A binder for this site has to cover exposed aromatic and aliphatic side chains while also satisfying the polar groups scattered among them, on a surface made of β-strands, loops and a short stretch of helix. The target was large ribosomal subunit protein uL18 from Fokinia, possibly a single domain of it, and the binder was a nanobody.

Target sequence: MINRKRRAARTRVRMKLHNKSNRMRMTVFISNCHIYSQVIDDTSGNVLLAASTLSMKADSSSKPNYSNAACAVRLGQEIAKKCKEASIEKIIFDKGAKRYHGVVKAFAESARSSGLDF

Starting nanobody: QVQLVESGGGLVQAGGSLRLSCAASGRTSSIFAMGWFRQAPGKEREFVAVVLWSYGFTDYAHSVKGRFTISRDNAKNTVYLQMNSLKPEDTAVYYCAVESADNTRGGFDYWGQGTQVTVSS

This is the structural model for those sequences.
Amino acid sequence: MINRKRRAARTRVRMKLHNKSNRMRMTVFISNCHIYSQVIDDTSGNVLLAASTLSMKADSSSKPNYSNAACAVRLGQEIAKKCKEASIEKIIFDKGAKRYHGVVKAFAESARSSGLDF
Amino acid sequence: QVQLVESGGGLVQAGGSLRLSCAASGRTSSIFAMGWFRQAPGKEREFVAVVLWSYGFTDYAHSVKGRFTISRDNAKNTVYLQMNSLKPEDTAVYYCAVESADNTRGGFDYWGQGTQVTVSS
Repeated sequence: MINRKRRAARTRVRMKLHNKSNRMRMTVFISNCHIYSQVIDDTSGNVLLAASTLSMKADSSSKPNYSNAACAVRLGQEIAKKCKEASIEKIIFDKGAKRYHGVVKAFAESARSSGLDF
Repeated sequence: QVQLVESGGGLVQAGGSLRLSCAASGRTSSIFAMGWFRQAPGKEREFVAVVLWSYGFTDYAHSVKGRFTISRDNAKNTVYLQMNSLKPEDTAVYYCAVESADNTRGGFDYWGQGTQVTVSS
């Protein structure tokens, strides 16, 4: 009886810990040529915000490739600005199976430096 | 390796609506993104809307946000652009485009022939 009650209490605590994430999830998708990001509310499944390098002006480049560190920095600033405008400060960064380096790192560090907490 | 066939363009009065369609065929398993671009006379081609094929991500140019909606039917390999509250400045040739997952050249690597949209005042 006592061991069963203690086991049940631990299960409830673990369930609360798993259910207490209030952070939105910021994803990054990287193609060979572009970077795309969205901020998702996983409890509703709704996409709250999106940004991509497709909105950047392709001014002087004859071979536009926006999947690079400089564009990742600019996109990180943009998504963080959109988050601030929507009163979103705390997020979980979801890089998927990507390694934390290069374009992924540049994007994430820029978003963090621009005010996102993750 | 991917062919794109656009339809739905035409002449419409300001304030009206049009729906563009683009059917993809060929090596459609390689599609990463599909989108719409437009080019008005004397202007550079500009981004209008995009959808990522596997993720449901969508994004829009600022000038069309709230008026245009991109959607997809993955079973038919087709993307749609619903254009509402059309303005004369929306007059352009609209191009459907695909970015393939194995694209190494930059930009979108497959393009349709374009469909003319003309918005009269």

Numbering runs sequentially along each chain, without an antibody scheme, and every swap was made in the binder. All structures and binding effects were computed, and would need experiments to confirm them.

## Step 1: V50M + F108L

V50 in CDR2 touched target L54, and F108 in CDR3 touched target H34 and L54. Together, the swaps left predicted affinity about the same, so the starting sequence remained the working design. Both new side chains still reached target L54; L108 lost target H34, which binder E99 picked up. This patch appeared to accept other hydrophobic shapes.

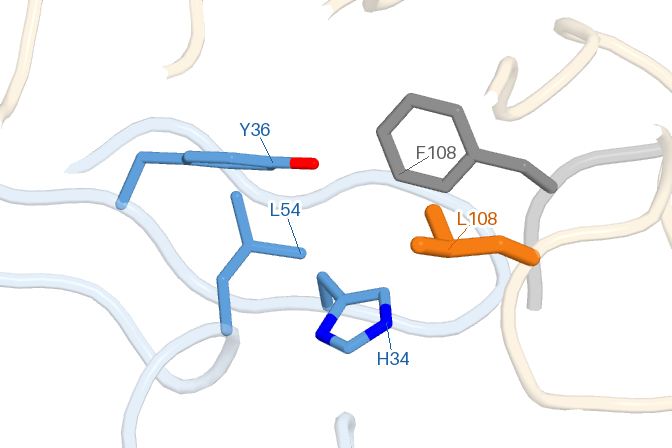
F108L near target H34, Y36 and L54, with the old side chain gray, the new one orange and target residues blue. Here and below, any dashes link polar atoms that lie close in one sampled model; the discussion ignores those that don't recur across predictions.

## Step 2: D59W

D59 in CDR2 formed a hydrogen bond to target S52. Tryptophan was predicted to improve binding and was carried forward. W59 lay against target F29, Y36, S37, Q38, A50, A51 and S52, and hydrogen-bonded to the backbone of S37 and A51. Binder F57 gave up target Y36, S37 and Q38, while the backbone of binder T58 gained a hydrogen bond to Q38. The indole probably suited these strands by combining a broad nonpolar face with a hydrogen-bond donor.

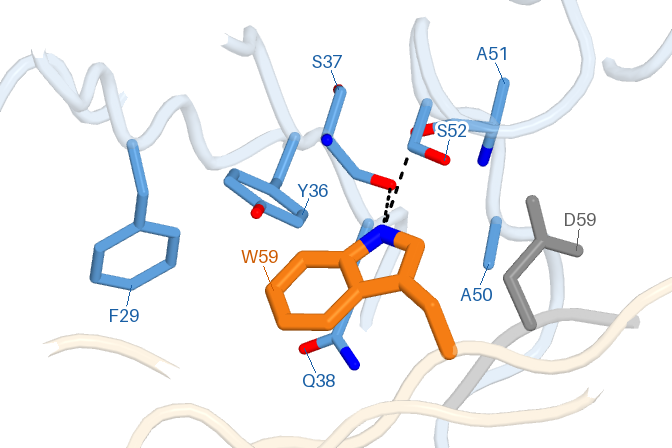
D59W with target F29, Y36, S37, Q38, A50, A51 and S52.

## Step 3: L52V

L52 in CDR2 rested against target F29 and Y36. The predicted effect of valine was strongly negative, and leucine stayed. The variant could not be placed reliably on the target. The shorter, β-branched side chain may have been unable to reach both rings.

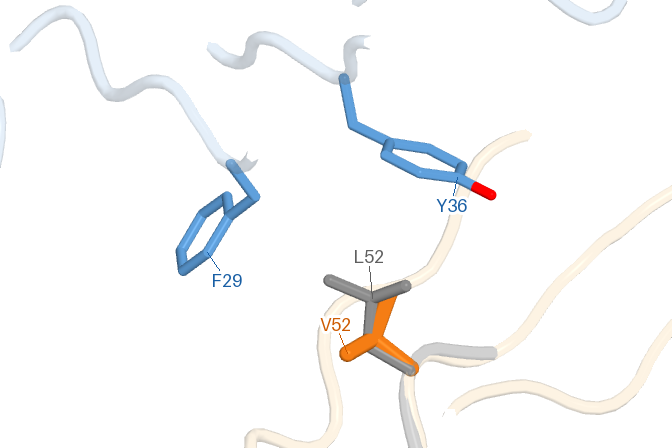
L52V, laid onto the earlier design's pose, with target F29 and Y36.

## Step 4: Y55S

Y55 in CDR2 also contacted target F29. With serine, predicted affinity was far lower, and the swap was dropped. No dependable model of the complex emerged, but removing a ring plausibly left the target phenylalanine poorly covered.

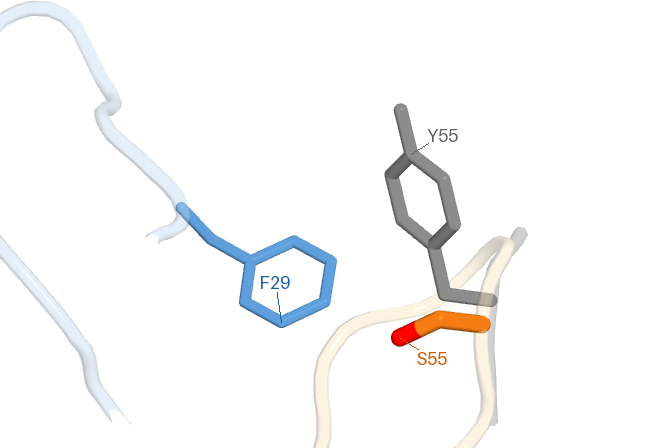
Y55S with target F29.

## Step 5: F57M

In the working design, F57 in CDR2 touched only target F29. The predicted effect of methionine was positive, and it was kept. M57 retained F29 and added target Q38. A flexible chain may have fitted beside the bulky binder W59 more easily than a rigid ring.

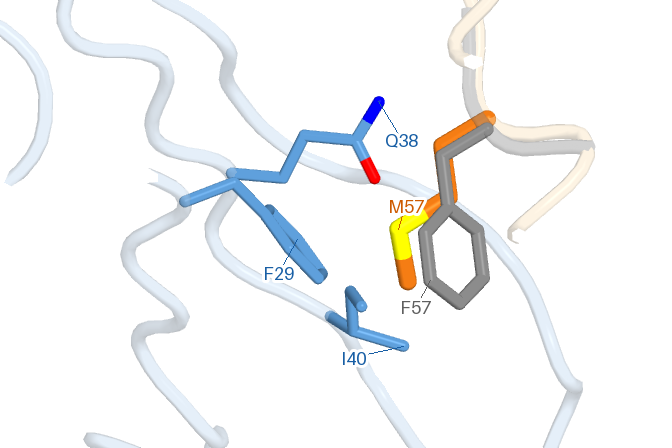
F57M with target F29, Q38 and I40.

## Step 6: F32Y + A101E

At this stage F32 in CDR1 touched target S31, and the backbone of A101 in CDR3 hydrogen-bonded to target N32. Predicted affinity was higher with the pair, and both entered the working design. Y32 and E101 made the same contacts as before, leaving the gain unexplained. A hydroxyl near a polar loop or an acid near a basic protein could have helped, but neither swap was isolated.

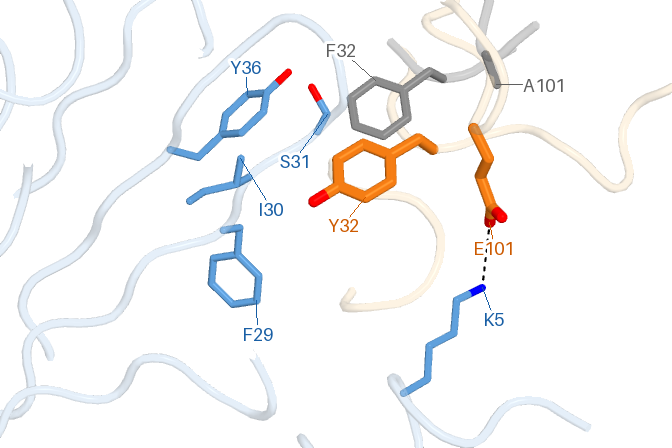
F32Y + A101E with target K5, F29, I30, S31 and Y36.

## Step 7: W59D + R105E

Binder W59 spanned the target strands, whereas R105 in CDR3 only grazed target K63. The combination was predicted to impair binding and was discarded. D59 touched target A50 and A51 and hydrogen-bonded to S52, but binder T58 lost its bond to target Q38. E105 stayed at the fringe. Losing the indole was the likelier cause, even though binder Y32 and M57 took over some of its contacts.

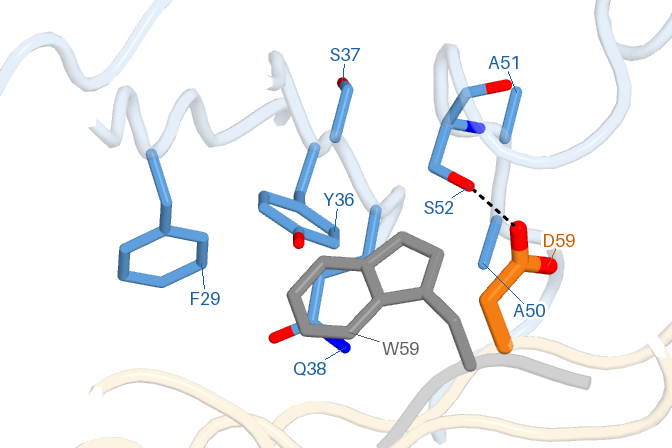
W59D with target F29, Y36, S37, Q38, A50, A51 and S52.

## Step 8: Y32I

Binder Y32 sat against target S31. Isoleucine gave much lower predicted affinity and was not adopted. I32 touched target F29 instead, and binder M57 lost that contact. Binder E99 traded its hydrogen bond to target Y36 for one to the target N32 backbone, and binder N103 lost target C33. The branched side chain may have unsettled its neighbors.

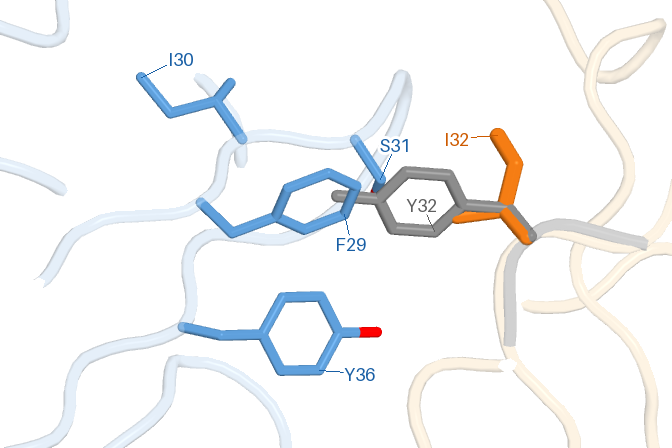
Y32I with target F29, I30, S31 and Y36.

## Step 9: Y32L

Leucine next replaced the same tyrosine beside target S31. The predicted effect was strongly negative, so Y32 remained. L32 preserved the S31 contact, although binder E99 again lost its bond to target Y36. Hydrophobic contact alone was apparently insufficient here.

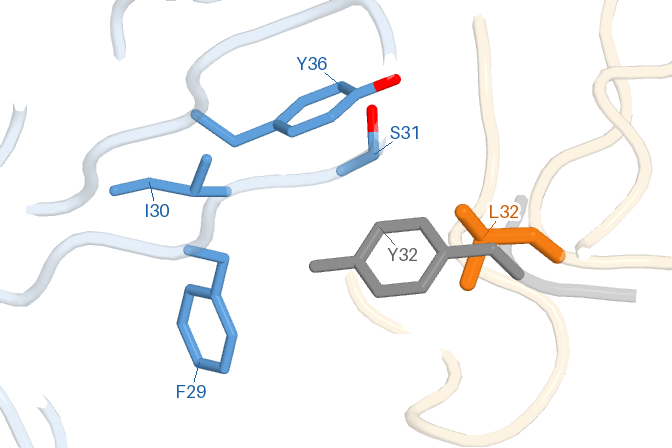
Y32L with target F29, I30, S31 and Y36.

## Step 10: Y32M

This swap put a flexible chain where the binder's ring had met target S31. It was predicted to impair binding severely and was set aside. M32 still touched S31, and binder E99 gained contact with target C33. However, binder M57, E99 and N103 lost their links to target Q38, Y36 and N32, respectively. Flexibility seemed a poor substitute for a flat ring.

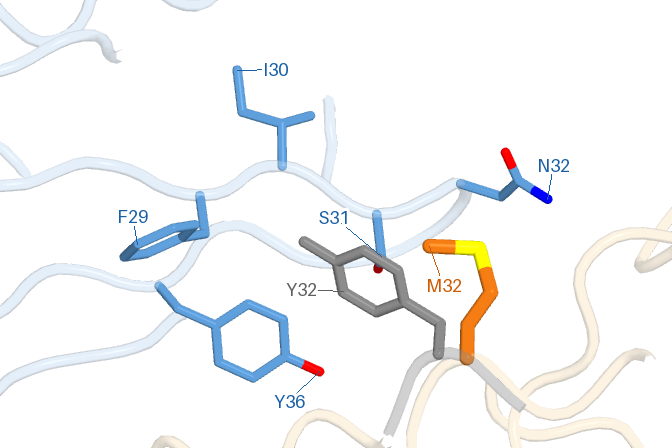
Y32M with target F29, I30, S31, N32 and Y36.

## Step 11: V50R + R105E

Binder V50 contacted target L54, and binder R105 lay at the edge of target K63. Predicted affinity was far lower, and neither swap was kept. The variant's binding geometry was uncertain. Forcing a charged arginine against leucine was a plausible cause, since nonpolar methionine had been tolerated in step 1, but R105E could have contributed.

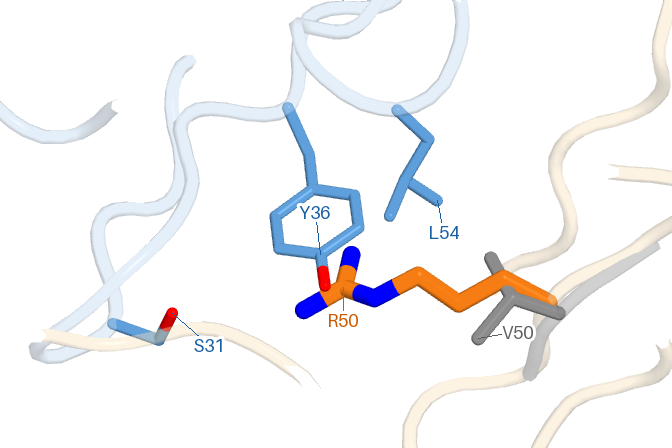
V50R, laid onto the earlier design's pose, with target S31, Y36 and L54.

## Step 12: S54Q

S54 in CDR2 had no consistent partner on the target. The predicted effect of glutamine was roughly neutral, and serine stayed. Q54 merely brushed target K5, probably too lightly to matter.

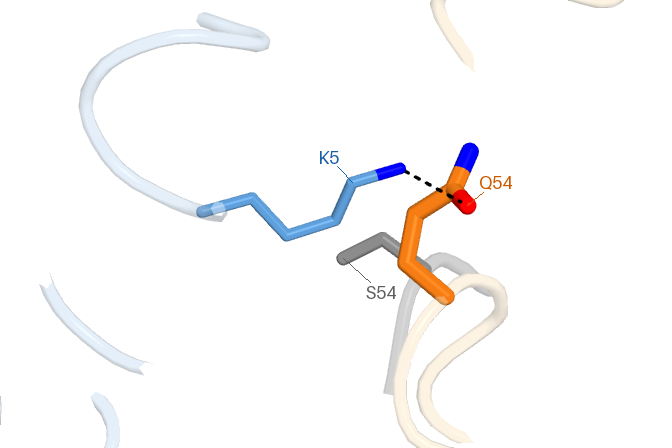
S54Q with target K5.

## Step 13: W59D + E99D

Binder W59 covered the strands, while E99 in CDR3 hydrogen-bonded to target S31, Y36 and the C33 backbone. The pair was predicted to impair binding greatly and was rejected. D59 touched only target A50, and D99 kept S31 and Y36 but lost C33. Binder Y32 gained contacts with target I30 and Y36. The drop exceeded that of step 7, suggesting that the shorter acid at 99 added a cost, although E99D was never tried alone.

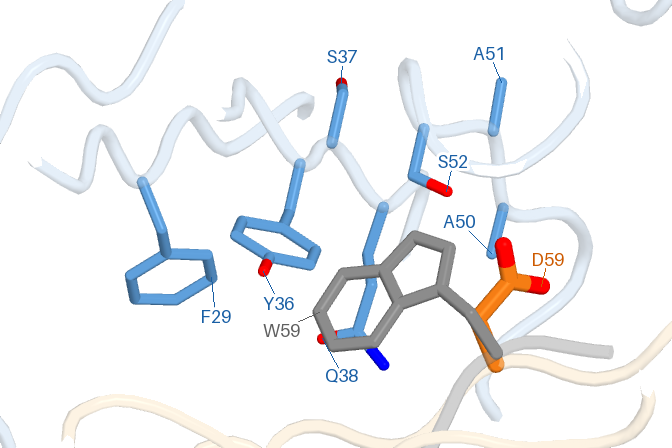
W59D with target F29, Y36, S37, Q38, A50, A51 and S52.

## Step 14: S54K

Lysine replaced binder S54, which made no lasting target contact. Predicted affinity was essentially unchanged, and the working design stood. K54 found no stable partner either. Binder E99 lost its bond to target Y36 without evident cost, so that loss alone was unlikely to explain the results at binder position 32.

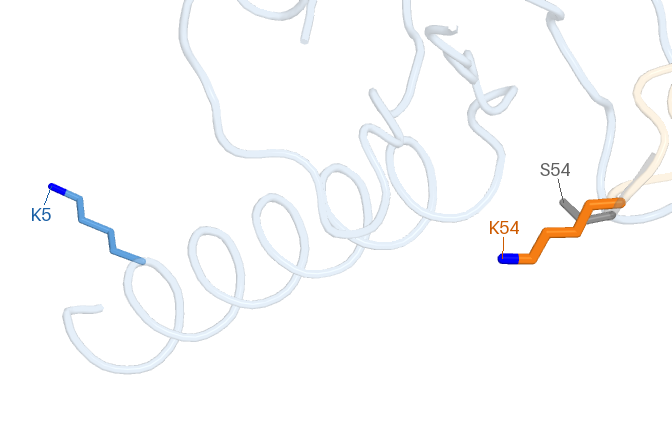
S54K with target K5.

## Step 15: F108L

Binder F108, which touched target H34 and L54, was now swapped on its own. The predicted effect was negligible, and phenylalanine was retained. L108 kept only L54, suggesting that the histidine contact was dispensable.

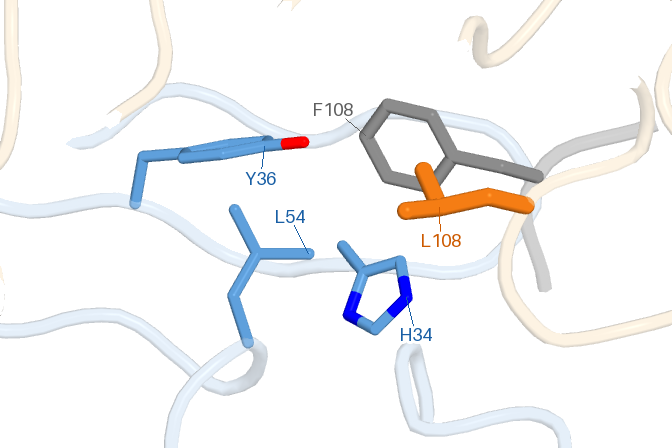
F108L with target H34, Y36 and L54.

## Step 16: Y32Q

A polar amide took the place of the binder ring against target S31. Predicted affinity was much lower, and tyrosine stayed. Q32 kept S31, and both it and binder E99 gained hydrogen bonds to the target N32 backbone. Meanwhile, binder M57 lost target Q38 and E99 lost target Y36. The new bonds apparently could not make up for the ring.

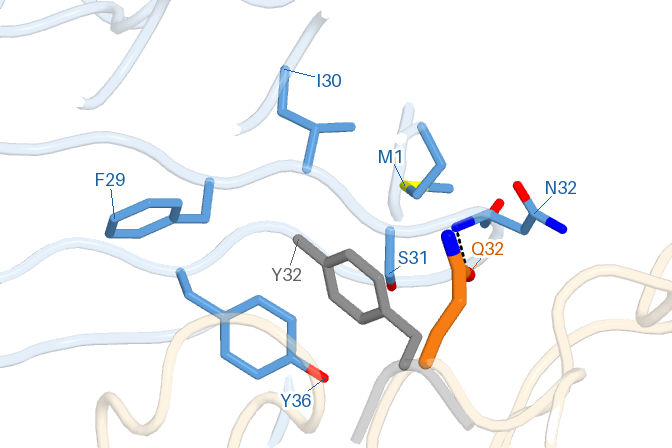
Y32Q with target M1, F29, I30, S31, N32 and Y36.

## Step 17: N103Y

N103 in CDR3 touched target C33 and hydrogen-bonded through its backbone to target N32. Tyrosine was predicted to improve binding and joined the working design. Y103 only skimmed N32, but binder D109 gained a salt bridge with target K63, while binder G107 lost a backbone bond to target P64. The benefit may have come indirectly from a shift in CDR3, since the tyrosine's own contacts did not explain it.

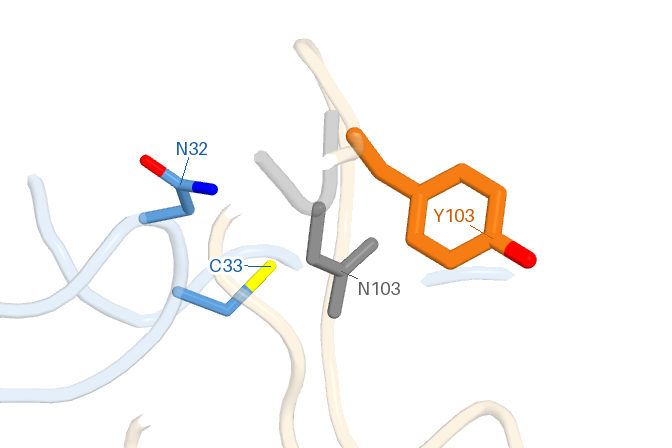
N103Y with target N32 and C33.

## The resulting design

The best design overall carried F32Y + F57M + D59W + A101E + N103Y. Its predicted affinity was far higher than that of the starting nanobody, and its interface was modelled with confidence.

Final nanobody: QVQLVESGGGLVQAGGSLRLSCAASGRTSSIYAMGWFRQAPGKEREFVAVVLWSYGMTWYAHSVKGRFTISRDNAKNTVYLQMNSLKPEDTAVYYCAVESEDYTRGGFDYWGQGTQVTVSS

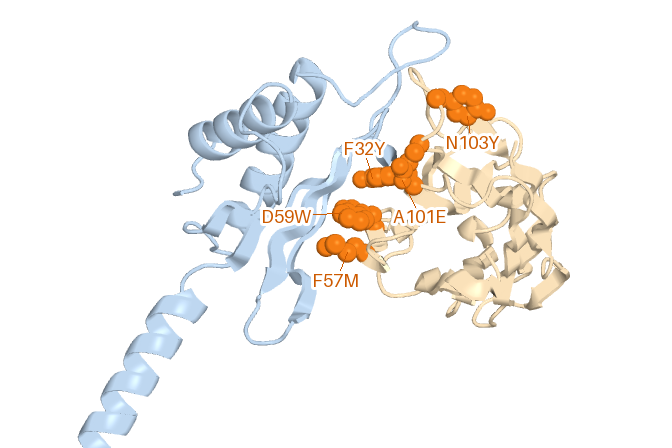
The whole final complex, with the target pale blue, the binder pale orange and side chains that differ from the start as orange spheres.

## What the predictions favored

The predictions favored broad nonpolar coverage of the target strands by CDR2: tryptophan at 59, leucine at 52, tyrosine at 55 and flexible methionine at 57, all converging on target F29. At binder position 32 they favored an aromatic ring, since every nonaromatic replacement tried fared far worse. Binder E99 supplied hydrogen bonds to target S31, C33 and Y36, and tyrosine was preferred to asparagine at binder position 103.

Binder F47, V50 and F108 surrounded target L54, where the hydrophobic alternatives tried at 50 and 108 were tolerated. Binder position 54 made little difference. The predictions argued against shortening binder L52 or Y55 and against removing the rings at 32 or 59. With less certainty, because the swaps came in pairs, they also disfavored arginine at 50 and a shorter acid at 99.